Side-chain replacements in a minibinder against a glyoxalase-like domain-containing protein

Target, a glyoxalase-like domain-containing protein from Betaproteobacteria: MLINMTTPSPTGFVIYALELHTVARFYARVLLAKIVHADATHQILAWDAGELVVHAIPPEYARGIQIQTPPVPREEQAIKPWFKVKHLLDARWTTEFCGGVVCGEVWSGDGYKALDVCDPEGNVVQLREHDH

Starting minibinder, 79 residues: SSLRDPRRFAADPDIEPTPEELRMVADIDAAFEELQRLLLALYRAGGDDPELERQIERAKRDAGRKIRRFVRRVKRRAR

The two are predicted to dock like this:
């Protein structure tokens, strides 16, 4: 158990954002992550179960993108990342109060509970609470 | 209920955050920092600390109230 607290280079994702600080703040709050790097182009979030990069969309590509408020979940995602959280209902609460949308109900898998949520820019991700 | 970032107001040329709205966002940020501190403390303690659980519930209610007040203010001004 304790050896799993020592993290080698984690596998993670890059999530592109129109509003870098808004999206990074959302994930930091939902994942209870620390911002371990921040500059004008990206922020790196880290917590005991992983790492995430939130990167600004380069300005030349950003002009054609519109984000609704509240965000509308993207229906045509080919990839849906999942993130481990300590307590799914706390993360659900935070999602609702930090600019995201909860996408459905909590369901149970083998050894975990899961919930799909939408970040402030419509990206759908899954949150998982493992039983142990 | 989505929380709008005041800097997104600045990206909309018809809407700029007021000093009061900026203060409300700072209060929300502080409330989330306190909630995160309490949550991490509870998880490090093994998840069974009734005093921390009570403090967390109060912190959630406080943050939620501040967020709902801010969202209502932004929606009224956007009309």
């Amino acid at each position: 158990m304790l050896i799993n607290m020592t993290t080698p280079s984690p596998t993670g994702f890059v999530i592109y954002a129109l509003e870098l600080h808004t999206v990074a703040r959302f994930y930091a709050r939902v994942l209870l992550a620390k911002i371990v790097h921040a500059d004008a182009t990206h922020q790196i979030l880290a917590w005991d179960a992983g790492e995430l990069v939130v990167h600004a969309i380069p300005p030349e590509y950003a002009r054609g993108i519109q984000i609704q408020t509240p965000p509308v979940p993207r229906e045509e995602q080919a990839i849906k990342p999942w993130f481990k959280v300590k307590h799914l209902l706390d993360a659900r609460w935070t999602t609702e109060f930090c600019g995201g949308v909860v996408c459905g109900e909590v369901w149970s898998g083998d050894g975990y509970k899961a919930l799909d949520v939408c970040d402030p820019e419509g990206n759908v991700v899954q949150l998982r609470e493992h039983d142990h | 209920s989505s929380l709008r970032d005041p800097r997104r107001f600045a990206a909309d040329p018809d809407i700029e955050p007021t000093p009061e709205e900026l203060r409300m966002v700072a209060d929300i940020d502080a409330a989330f920092e306190e909630l995160q501190r309490l949550l991490l403390a509870l998880y490090r303690a093994g998840g069974d600390d009734p005093e921390l659980e009570r403090q967390i519930e109060r912190a959630k209610r406080d943050a939620g109230r501040k967020i709902r007040r801010f969202v209502r203010r932004v929606k009224r001004r956007a009309r």

The site offered nonpolar side chains with charged ones beside them. From binder helix 2, F32 and L35 lay against target W93, while Q36, L39, L40 and Y43 gathered around target L32. From helix 3, I67 touched target F97. Salt bridges joined binder D29 to target R29 and binder K60 to target D90. All structures and binding outcomes here are predictions, with no measurements behind them. Each variant was made from the current lead, initially the starting design, and compared with it.

1. In this model, L3F appeared to leave binding no better or worse. Binder L3 sat in the N-terminal loop without a lasting target contact, and phenylalanine found none either. A larger hydrophobic group presumably had little to offer without a surface to cover, and it was not kept.

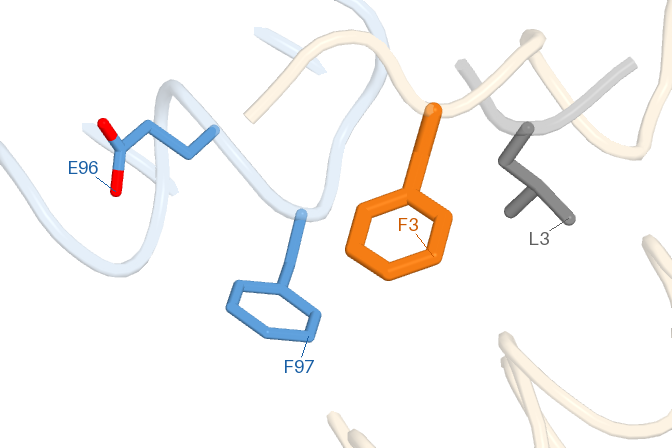
L3F near target E96 and F97, with the old binder laid onto the new pose, the old side chain gray, the new one orange and target residues blue. Here and below, any dashes link polar atoms that lie close in one sampled model; a bond that most other predictions lack is treated as absent in the text.

2. After D5I, the binder was predicted to bind much as before. Neither the aspartate nor the isoleucine at this loop position held on to the target. The pose shifted, but trading a charge for a branched hydrocarbon brought no net benefit, so D5 stayed.

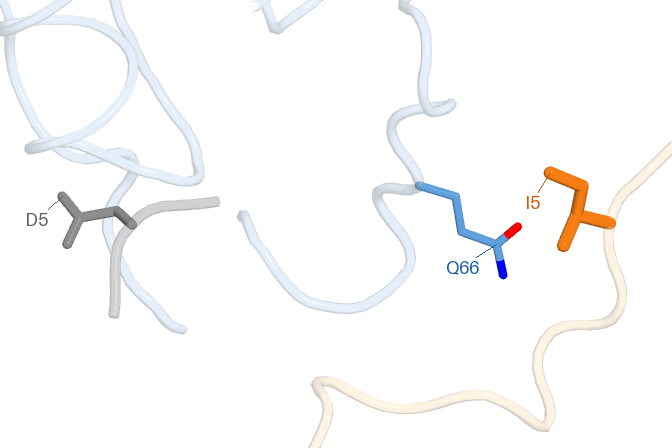
D5I near target Q66, with the old binder laid onto the new pose.

3. With D29Y in place, predicted binding was far worse. The aspartate on binder helix 2 had paired with target R29, and the tyrosine variant could not be placed reliably on the target. A bulky neutral ring cannot supply a carboxylate's charge, which probably explained the loss.

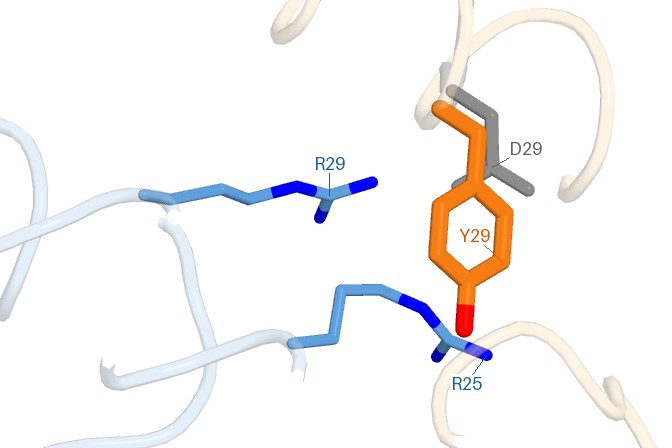
D29Y laid onto the earlier pose, beside target R25 and R29.

4. From the modelling, one would have expected the L3Y variant to bind about as tightly as the current lead. Where the loop leucine had no regular partner, tyrosine just grazed target R29 and F97. So light a touch apparently added little, and the replacement was dropped.

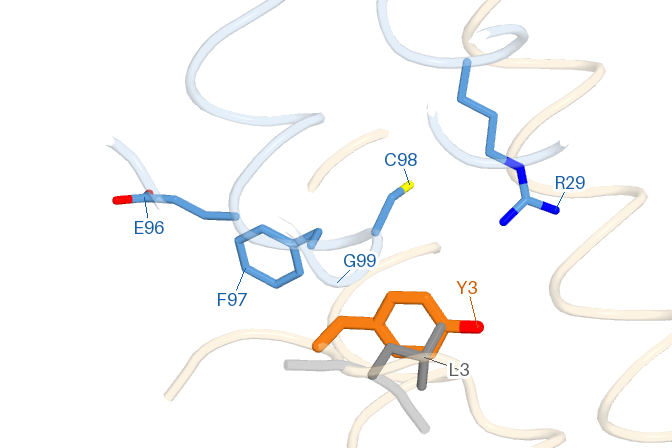
L3Y with target R29, E96, F97, C98 and G99.

5. K60L appeared to make the modelled binder far worse at binding. On helix 3, K60 had formed a salt bridge with target D90 while resting against target W93, a double role suited to lysine's charged tip and long hydrocarbon stem. Leucine offered only the nonpolar part, and no dependable pose emerged.

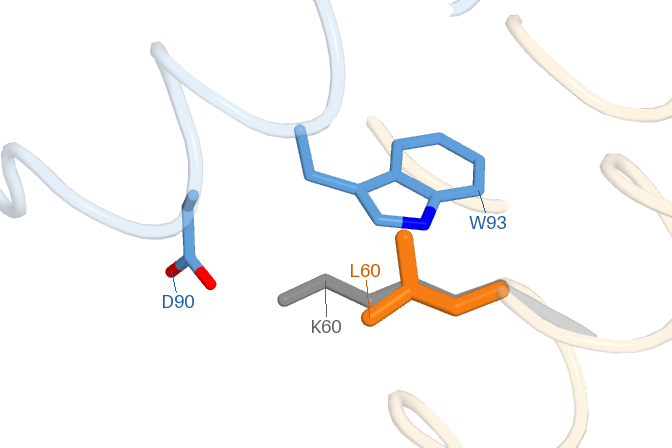
K60L laid onto the earlier pose, beside target D90 and W93.

6. After Q36W, the binder was predicted to bind far more loosely. The helix 2 glutamine had lain against target L32 and hydrogen-bonded to the backbone of target A33. Tryptophan instead met target R25, A28 and I35 in a different pose, suggesting that the large indole did not fit the original arrangement.

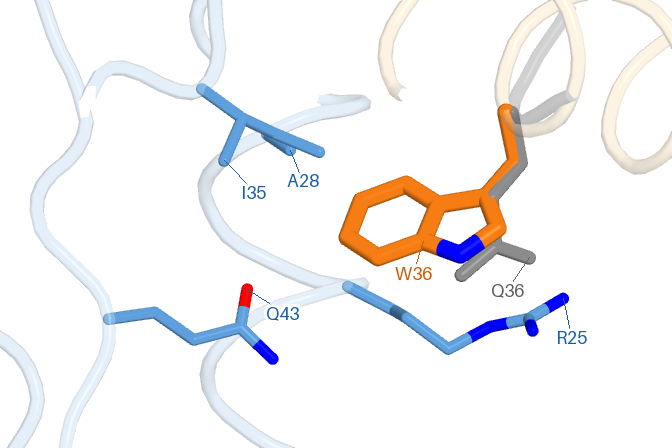
Q36W with target R25, A28, I35 and Q43, the old binder laid onto the new pose.

7. With D29W in place, computed binding was much poorer. The salt bridge from binder helix 2 to target R29 was gone, and the binder had no convincing placement. Tryptophan thus behaved like tyrosine, although these large neutral replacements could not separate the cost of lost charge from that of added bulk. The starting design remained the current lead.

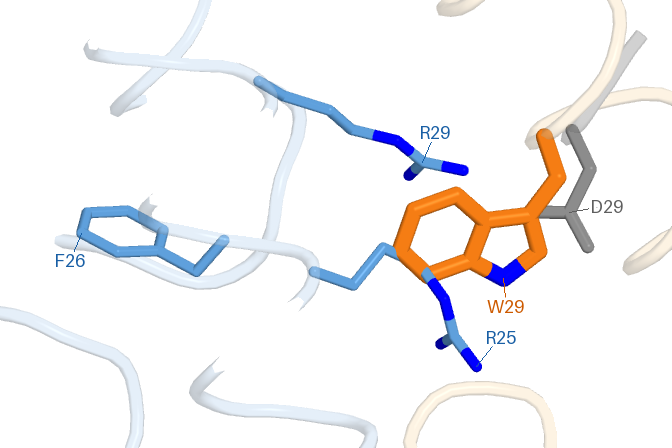
D29W laid onto the earlier pose, beside target R25, F26 and R29.

8. The R4E variant was expected to bind more tightly than the current lead. Binder R4 had made no stable contact from the loop, whereas glutamate formed a salt bridge with target R29. The pose shifted, also bringing binder D5 near the like charge of target E19. The new attraction plausibly outweighed that repulsion, and R4E was carried forward.

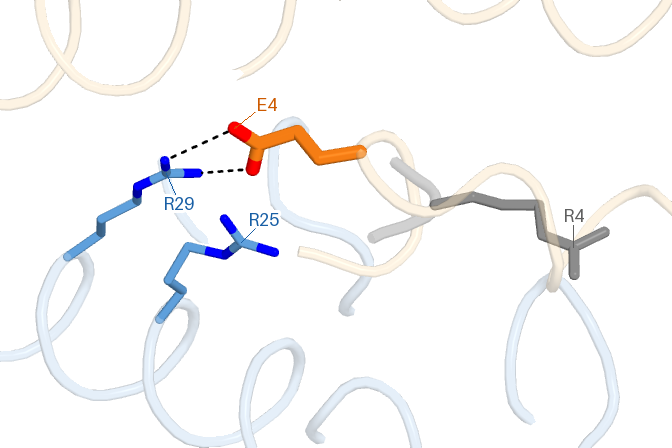
R4E with target R25 and R29, the old binder laid onto the new pose.

9. In this model, F32K appeared to leave the binder far worse at binding. The helix 2 phenylalanine had nestled among target R29, W93 and C98, and with lysine there was no trustworthy pose. The likely trouble was losing a broad nonpolar face while putting a positive charge next to an arginine.

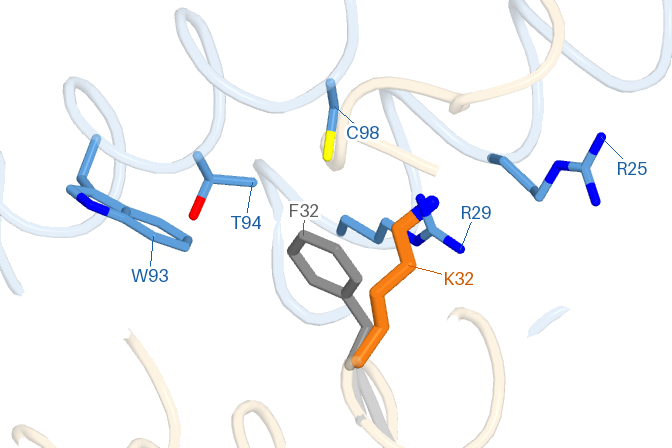
F32K laid onto the earlier pose, among target R25, R29, W93, T94 and C98.

10. After R8G, predicted binding was looser. In the current lead, R8 on binder helix 1 had hydrogen-bonded to target T69; glycine kept no contact. The pose moved, separating binder D5 from target E19 but also breaking the bridge between binder E4 and target R29. The lost bonds may have been responsible, perhaps along with glycine's tendency to loosen helices, and R8 was retained.

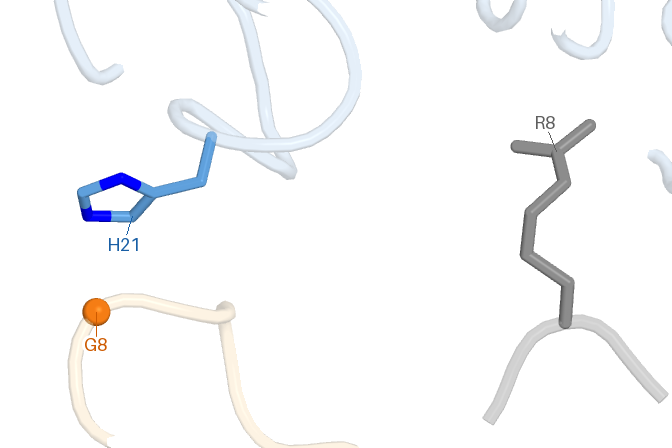
R8G near target H21, with the old binder laid onto the new pose.

11. With L39I in place, the binder plausibly bound worse, going by the prediction. Both isomers touched target L32 and D90 from helix 2, so the local contacts did not explain the drop. In the shifted pose, binder L3 reached target F97 and binder L40 reached target K86, while binder E57 came close to target D90. That meeting of acids, or the poorer helix-forming tendency of a beta-branched residue, may have contributed.

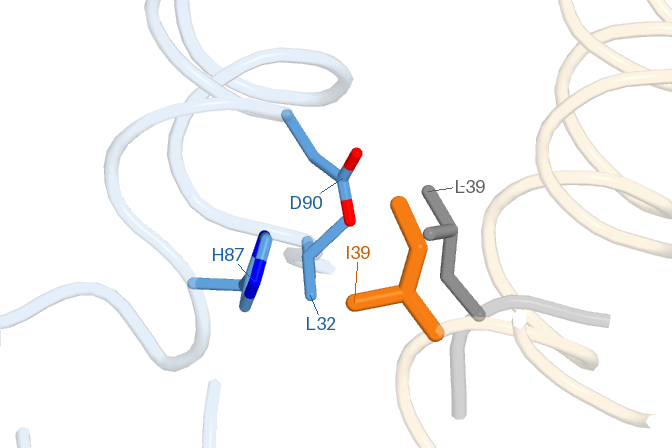
L39I with target L32, H87 and D90.

12. One would have expected the E53R variant to hold the target more tightly than the current lead did. Glutamate on binder helix 3 had no consistent partner, but arginine formed a salt bridge with target D90, a plausible source of the gain. Elsewhere, binder D5 gained a hydrogen bond to target T22, binder E57 approached the like charge of target D90, and binder Q36 lost a hydrogen bond to the backbone of target L32. E53R joined R4E in the current lead.

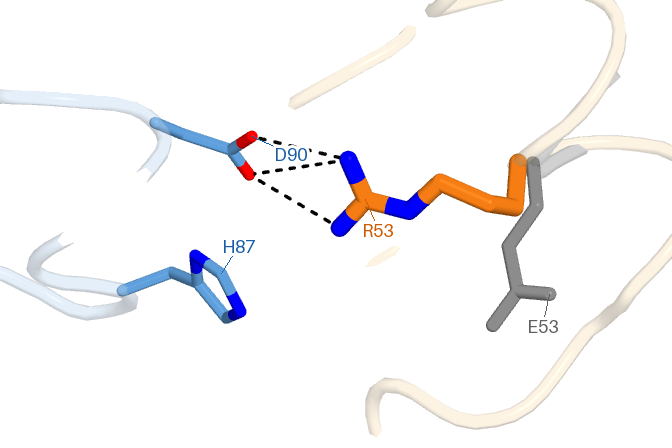
E53R with target H87 and D90.

13. L35E appeared to leave modelled binding far weaker. The helix 2 leucine had rested on target W93, and the glutamate variant had no well-defined position on the target. Pressing a carboxylate against an indole would cost it water without providing an opposite charge, a likely reason for the result.

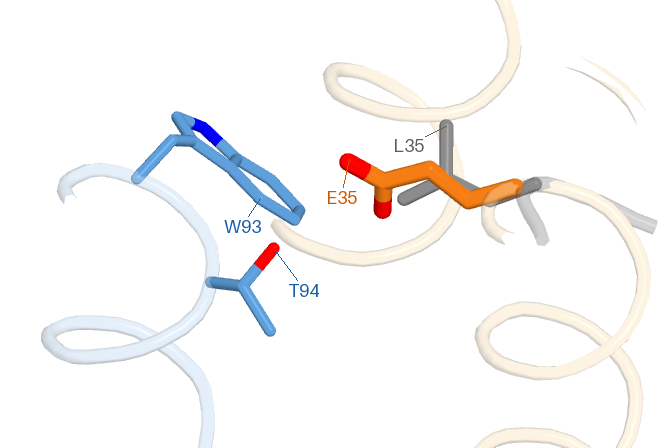
L35E laid onto the earlier pose, beside target W93 and T94.

14. After L39R, the binder was predicted to bind about as before. Arginine preserved leucine's packing against target L32 and D90, adding a salt bridge to D90 and a hydrogen bond to target T94. Binder R53 gained a hydrogen bond to target H87 and binder K60 settled against target D90, while binder D5 lost its bond to target T22. The cost of desolvating and ordering arginine may have offset the additions, and L39 stayed.

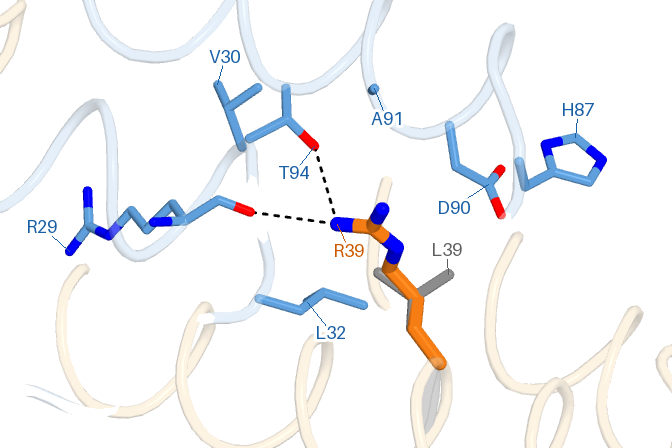
L39R with nearby target residues including L32, H87, D90 and T94.

15. With E4Y in place, computed binding was essentially unchanged. The loop glutamate had by now been bridging target R25 and R29, whereas tyrosine hydrogen-bonded to the backbone of target F97. Binder D5 also lost its hydrogen bond to target T22. One way of attaching the loop seemingly substituted for another, and the current lead kept E4.

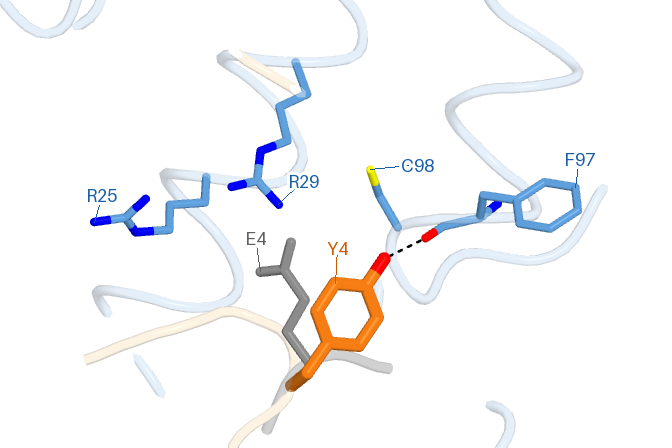
E4Y with target R25, R29, F97 and C98.

16. The I28T variant was expected to bind more tightly than the current lead. On binder helix 2, isoleucine had only brushed target R29, and threonine made no persistent contact, so the benefit was probably indirect. As the pose shifted, binder R7 came against target R25, and binder R8 gained packing and a salt bridge with target E19. The smaller, more polar side chain may have let helix 1 settle differently. I28T was carried forward.

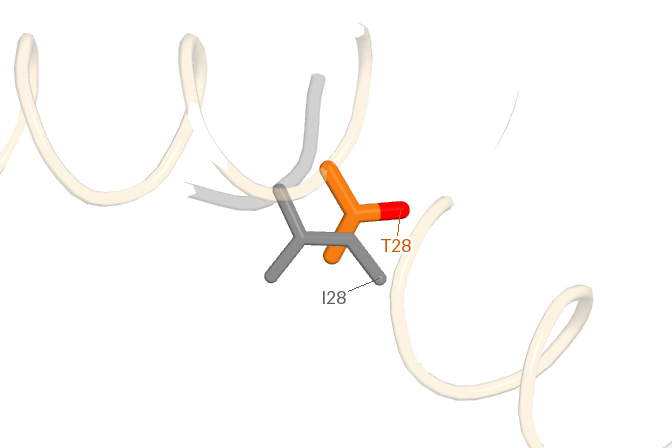
I28T, with no target residue close enough to be drawn.

17. In this model, R7Y appeared to make binding worse. The helix 1 arginine had leaned on target R25 despite their like charges. Tyrosine removed that repulsion, lay against target R25 and R29, and hydrogen-bonded to R29, but binder R8 lost its salt bridge to target E19. That neighbouring loss may have outweighed the local gains, so R7 stayed.

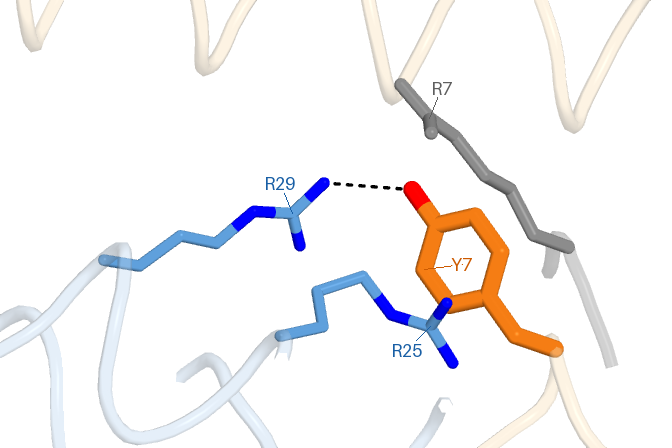
R7Y with target R25 and R29.

The best design overall carried R4E, I28T and E53R. It had a confidently modelled interface and was predicted to bind far better than the start.

Final sequence: SSLEDPRRFAADPDIEPTPEELRMVADTDAAFEELQRLLLALYRAGGDDPELRRQIERAKRDAGRKIRRFVRRVKRRAR

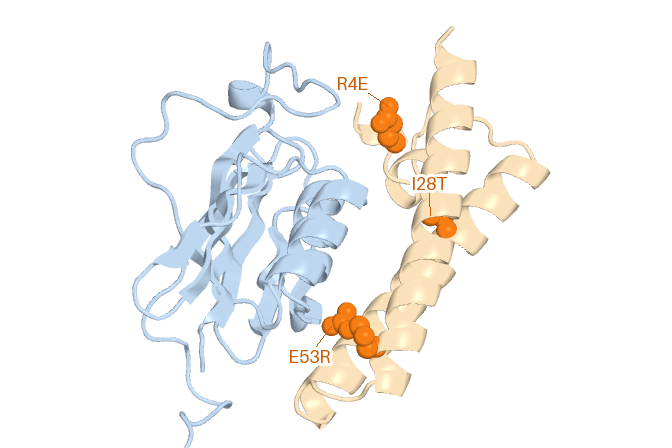
The whole final complex, with the target pale blue, the binder pale orange and the side chains that differ from the start as orange spheres.

For this target, the predictions favored a nonpolar centre flanked by matching charges. Binder F32 and L35 supplied aromatic and aliphatic surface against target W93, and the charged replacement tried at each was very costly. Beside target L32, glutamine was strongly preferred to tryptophan at binder position 36, while position 39 accepted leucine or arginine but fared worse with isoleucine. Binder L40 and Y43 also covered target L32, and binder I67 and R68 lay against target F97, though none of these was varied.

Around that centre, the predictions favored an acid at binder position 29 facing target R29, and long basic side chains at binder positions 53 and 60 facing target D90. They also favored keeping binder R7 and R8, and using threonine over isoleucine at position 28. The binder's N-terminal loop was more forgiving: glutamate improved on arginine at position 4, but tyrosine later did about as well, and E4 was not among the final contacts. The things to avoid were charge against target W93, large rings at binder positions 29 and 36, and replacements that gave up the salt bridges of binder D29, K60 or R8.